Mutating a nanobody against a bacterial MoaF-like protein

The starting design was a nanobody of 124 residues, modelled against one face of a bacterial MoaF-like domain-containing protein. All structures and binding effects here were computed, and only experiments could confirm them.

Target sequence: MPTIEYMASNTPSPYVFPAVGNLYEVDYGGDLLVRLEFHSISSLTIYGMKGKYKDFVETVKIEVTPLRQDVFMVAWQEENQTTVVHVEDFGKGVIYANITKPGNEFMRIEGPFRRVE

Starting nanobody: QVQLQESGGGLVQAGGSLRLSCTVSGRTDRAGAIGWFRQAAGKGREFVAAMTWFLGITYHTDSVKGRFTISKDSAKNTMYLQMNSLKPEDTAVYYCAHFLFRGFLGSTEDYANWGQGTQVTVSS

Residues are numbered sequentially along each chain, not by an antibody scheme. The nanobody's CDR3 loop ran along a target strand, with Phe101, Gly103 and Leu105 making backbone hydrogen bonds to the target's Thr59, Val57 and Asp55, respectively. Between them, Arg102 formed a salt bridge with target Glu58, and Phe104 lay against target Tyr53 and Phe56. CDR2 covered a neighbouring patch around the target's Leu23, Glu37, His39 and Tyr47, and Ala31 of CDR1 also touched His39. Each variant was compared with the parent sequence, meaning the best design up to that point.

The first variant changed phenylalanine 54 to leucine, phenylalanine 101 to methionine and glycine 103 to glutamine. Against the parent, it was computed to be negative for binding. Phe54 had rested on the target's Gly21, Glu37 and His39, while the other two positions paired with the target strand. The variant had no reliable placement on the target, and the three effects could not be separated.

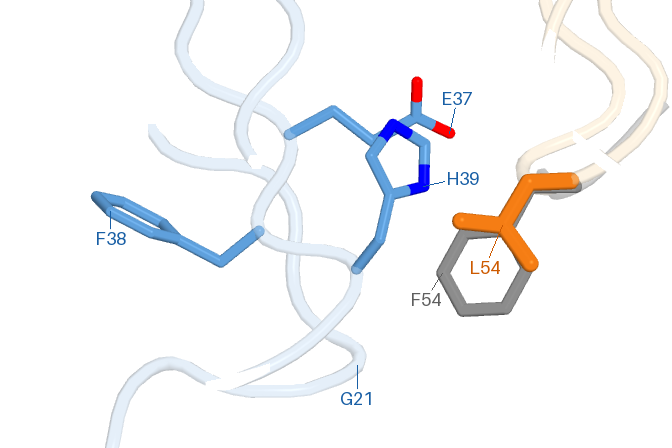
Phenylalanine 54 to leucine, overlaid on the parent pose near target Gly21, Glu37 and His39, with the old side chain gray, the new one orange and target residues blue. Here and below, any dashes link polar atoms that lie close in one sampled model; the text follows the consensus of the predictions, so the two can differ.

With phenylalanine 101 changed to arginine, and both glycine 103 and phenylalanine 104 to proline, the predicted complex was looser than the parent's. No dependable pose emerged. Proline lacks a backbone amide hydrogen and restricts the chain, so it may have disturbed the pairing of position 103 with target Val57. The ring that had met target Tyr53 and Phe56 was also gone.

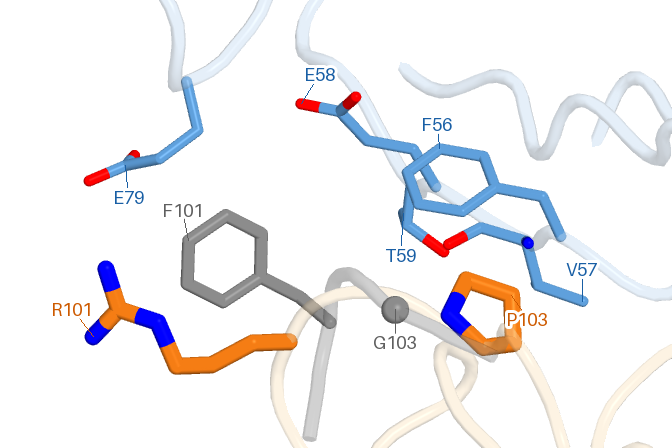
Phenylalanine 101 to arginine and glycine 103 to proline, overlaid on the parent pose along target Phe56 to Thr59 and Glu79.

The predicted outcome of mutating glycine 106 to asparagine was a loss of binding. Gly106, in CDR3, had made no lasting contact with the target, and the variant's position was uncertain, so the contacts offered no explanation.

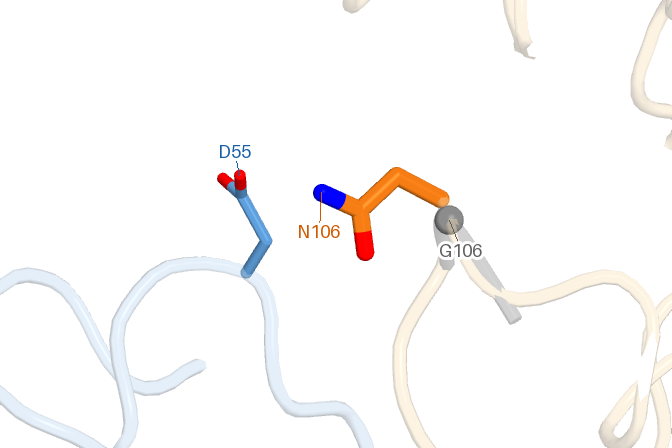
Glycine 106 to asparagine, shown with target Asp55.

Changing phenylalanine 99 to lysine gave a variant predicted to be an impaired binder. This CDR3 ring had leaned on target Val57, and the variant could not be placed with confidence. A charged amine was probably a poor substitute beside that nonpolar side chain.

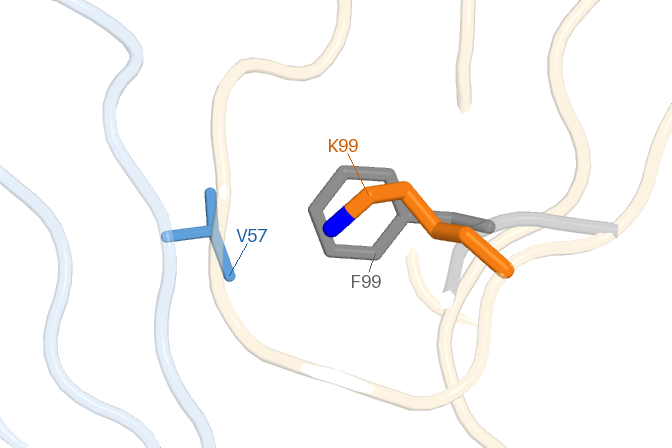
Phenylalanine 99 to lysine, overlaid on the parent pose beside target Val57.

With phenylalanine 54 mutated to serine, leucine 55 to alanine and glycine 106 to asparagine, the nanobody was expected to outbind the parent. Ser54 gave up the ring's packing for a hydrogen bond to target Glu37. Leu55 had packed against target Leu23 and Glu37, with a backbone hydrogen bond to the latter, whereas Ala55 only grazed them and Tyr47. Asn106 brushed target Asp55. Since Asn106 alone had been unfavorable, the CDR2 pair probably supplied the benefit or changed its context, perhaps because a hydroxyl suited the target's carboxylate better than a ring. This variant became the parent.

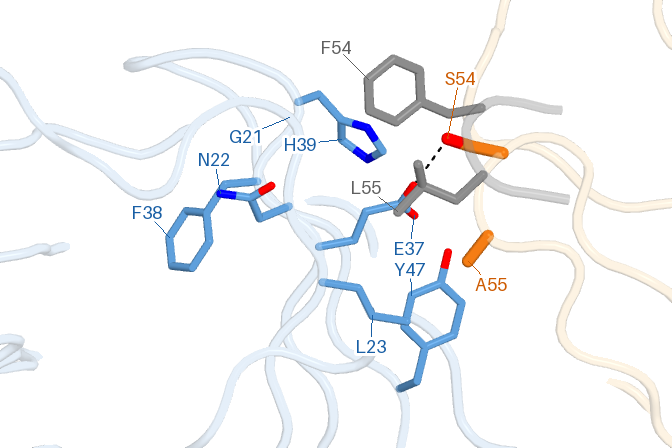
Leucine 55 to alanine and phenylalanine 54 to serine, near target Leu23, Glu37, His39 and Tyr47.

Next, serine 54 went to arginine, alanine 55 to lysine and phenylalanine 104 to valine. The computed effect on binding was strongly negative, with no trustworthy pose. Positive charges might seem a natural match for target Glu37, but these long side chains replaced small ones, while valine offered less surface to target Tyr53 and Phe56. Any of these changes could have contributed.

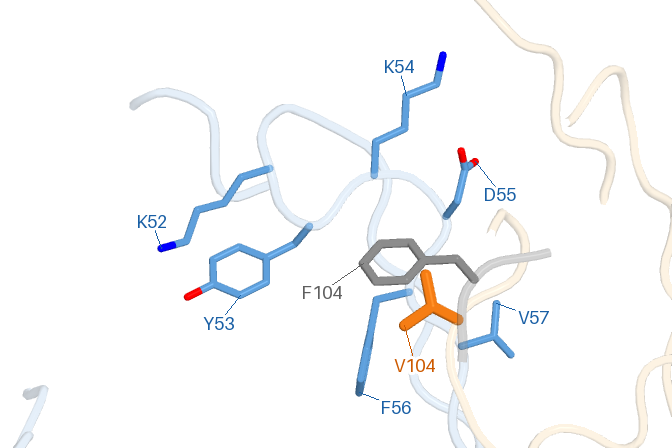
Phenylalanine 104 to valine, beside target Tyr53 and Phe56.

The complex bearing alanine 55 to serine, isoleucine 57 to tyrosine and arginine 102 to lysine was modelled as much looser than the parent's. Ile57 had sat on target Tyr47, and Arg102 had reached the target's Phe56, Glu58, Glu79 and Asn80. Keeping a positive charge at 102 was not enough to preserve a convincing pose, although the cause may have lain in CDR2.

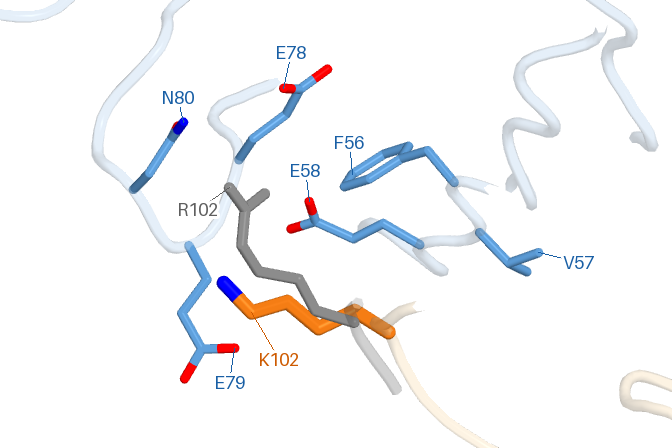
Arginine 102 to lysine, among target Phe56, Glu58, Glu79 and Asn80.

Mutating serine 54 to aspartate, tyrosine 59 to glycine and arginine 102 to serine produced no real change in predicted binding. Asp54 put a negative charge near target Glu37 but packed against and hydrogen-bonded to His39. Gly59 lost the tyrosine's contact with target Asp55. Ser102 replaced the salt bridge with hydrogen bonds to target Glu58 and Glu79. Elsewhere, Ala55 gained packing on target Leu23, and Phe101 lost its contact with Glu79. Gains and losses may have cancelled, and the parent was kept.

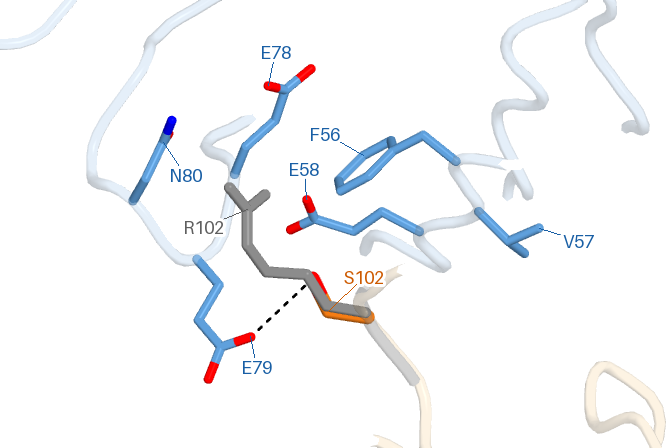
Arginine 102 to serine, near target Glu58 and Glu79.

The variant changing only leucine 105 to valine was predicted to be an improved binder. Like leucine, Val105 made a backbone hydrogen bond to target Asp55 and packed against Val57, so the contacts did not explain the gain. Valine branches close to the backbone and favors extended conformations, which may have suited this strand pairing. The mutation was carried forward.

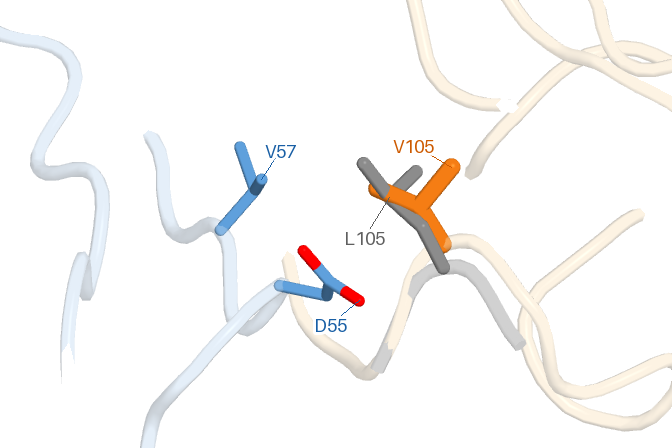
Leucine 105 to valine, beside target Asp55 and Val57.

With phenylalanine 104 mutated to glutamate, the nanobody was expected to fall far short of the parent. No clear pose was found. A carboxylate was presumably unable to replace the ring's packing against the target's aromatic Tyr53 and Phe56.

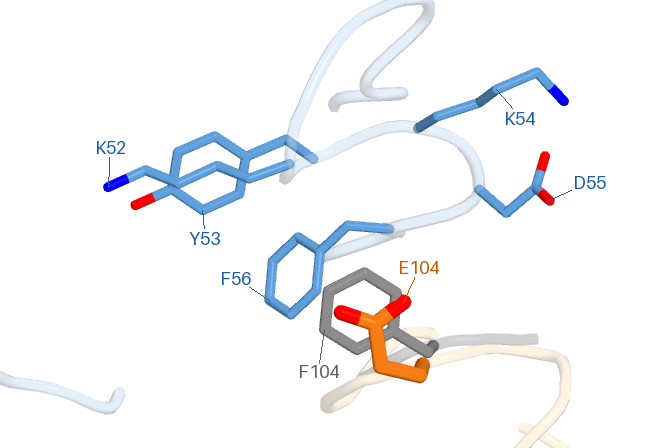
Phenylalanine 104 to glutamate, overlaid on the parent pose near target Tyr53 and Phe56.

Alanine 31 to serine, isoleucine 57 to leucine and valine 105 to phenylalanine were together computed to be strongly negative for binding. In the parent, Ala31 touched target His39 and Thr59, Ile57 touched Tyr47, and Val105 lay on the target strand. The variant lacked a reliable pose. A ring at 105 may have crowded the pairing, but that mutation was not tested alone.

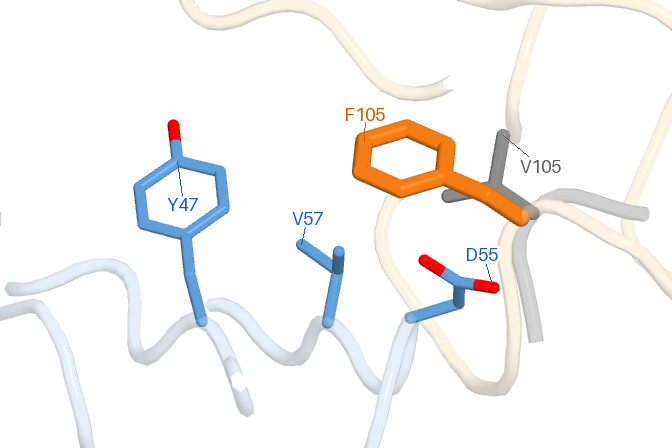
Valine 105 to phenylalanine, near target Tyr47, Asp55 and Val57.

When threonine 52 went to alanine, leucine 100 to asparagine and serine 107 to arginine, the predicted complex was much tighter than the parent's. Ala52 kept threonine's contact with target Tyr47, and positions 100 and 107 made no consistent target contact before or after. The new packing appeared elsewhere, with Ala55 against target Leu23 and Tyr47, and Val105 against target Asp55. A smaller residue at 52 may have let CDR2 settle closer, or the CDR3 mutations may have shaped their loop. All three passed into the new parent.

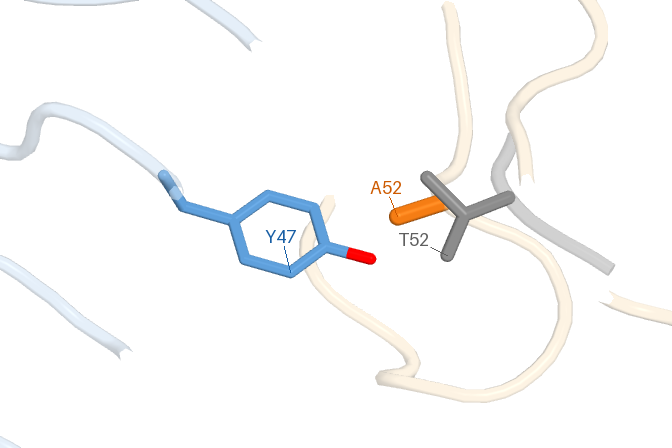
Threonine 52 to alanine, beside target Tyr47.

The outcome of phenylalanine 104 to asparagine was a large predicted loss of binding, without a well-defined pose. Asparagine is uncharged, so the earlier glutamate result probably reflected loss of the ring against target Tyr53 and Phe56, and not merely an added charge.

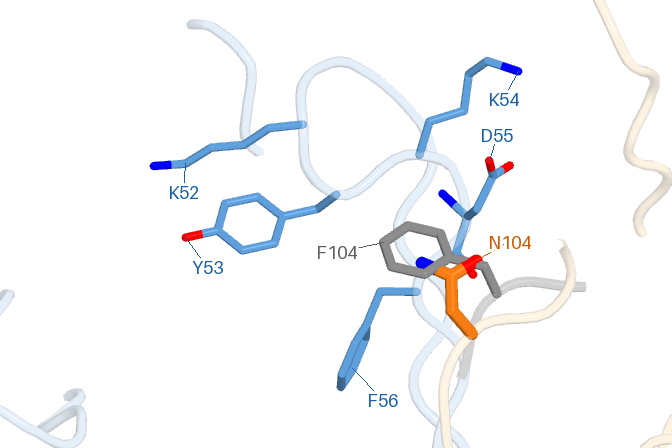
Phenylalanine 104 to asparagine, near target Tyr53 and Phe56.

Mutating alanine 55 to leucine, and both valine 105 and arginine 107 to tyrosine, gave a severely impaired binder in the prediction. Ala55 had fitted against target Leu23 and Tyr47 with a backbone hydrogen bond to Glu37, Val105 had paired with target Asp55, and Arg107 had no regular contact. The variant's placement was unresolved. Leu55 had been accommodated in the starting design, which cast some suspicion on another ring at 105 without isolating it.

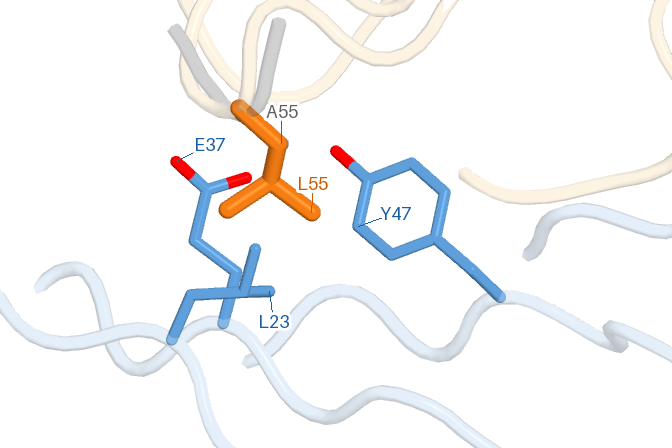
Alanine 55 to leucine, overlaid on the parent pose near target Leu23, Glu37 and Tyr47.

Carrying serine 54 to arginine, tyrosine 59 to phenylalanine and phenylalanine 99 to isoleucine, the nanobody was expected to underperform the parent by a wide margin. Phe59 still met target Asp55, Ile99 still met Val57, and Ala31 gained contact with target Thr59. Arg54, however, only skimmed target Glu37 and His39, forming no salt bridge to replace serine's hydrogen bond. That was the clearest loss, though the other mutations may have mattered too.

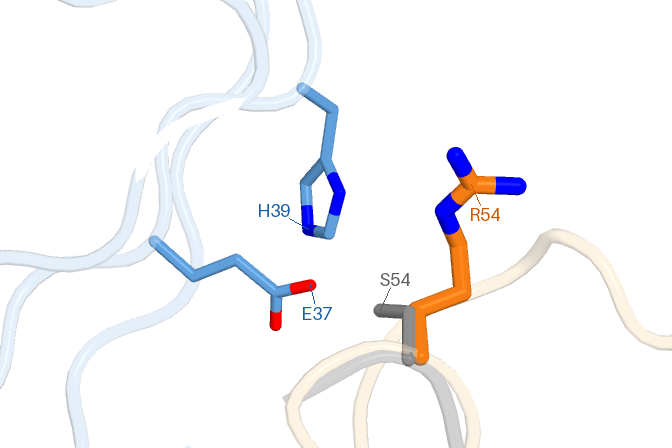
Serine 54 to arginine, near target Glu37 and His39.

Phenylalanine 104 to leucine was computed to be strongly negative for binding, and left no credible pose. Even a sizeable nonpolar side chain could not stand in for phenylalanine, suggesting that target Tyr53 and Phe56 called for a flat aromatic ring.

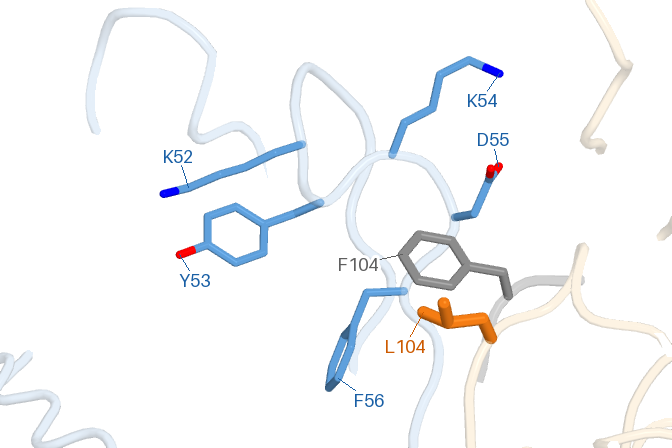
Phenylalanine 104 to leucine, near target Tyr53 and Phe56.

The best design overall was therefore the parent carrying Ala52, Ser54, Ala55, Asn100, Val105, Asn106 and Arg107. It had a confidently modelled interface and was predicted to bind far better than the starting design.

Final nanobody: QVQLQESGGGLVQAGGSLRLSCTVSGRTDRAGAIGWFRQAAGKGREFVAAMAWSAGITYHTDSVKGRFTISKDSAKNTMYLQMNSLKPEDTAVYYCAHFNFRGFVNRTEDYANWGQGTQVTVSS

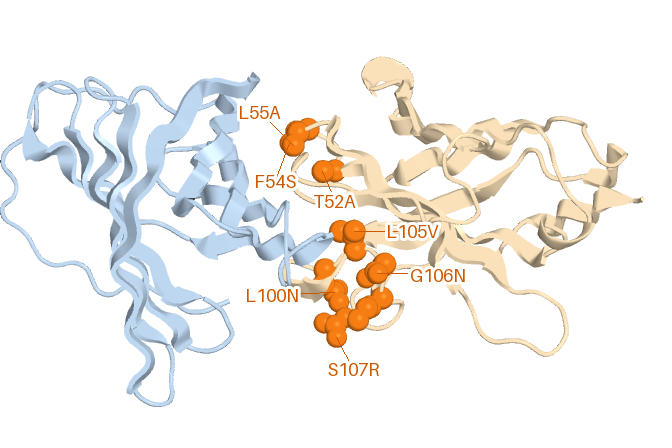
The final complex, with the target pale blue, the nanobody pale orange and side chains that differ from the start as orange spheres.

For this target, the predictions favored a CDR3 whose backbone at 101, 103 and 105 paired with the target's Thr59, Val57 and Asp55. The clearest side-chain preference was phenylalanine at 104, against target Tyr53 and Phe56, where glutamate, asparagine and leucine each caused a large predicted loss. Valine was preferred to leucine at 105, and phenylalanine to lysine at 99, both beside target Val57. Arg102 complemented the acidic Glu58 and Glu79 of the target, although serine was tolerated in one combination.

In CDR2, the predictions favored small residues, on evidence from combined mutations: Ser54 hydrogen-bonding to target Glu37, and Ala52 and Ala55 against the patch formed by Tyr47 and Leu23. The retained Ile57 also packed there, against target Tyr47 and Met49. The predictions argued most firmly against losing the ring at 104 and, more tentatively, against arginine at 54, rings at 105, and replacing Gly103 or adding proline in the paired stretch.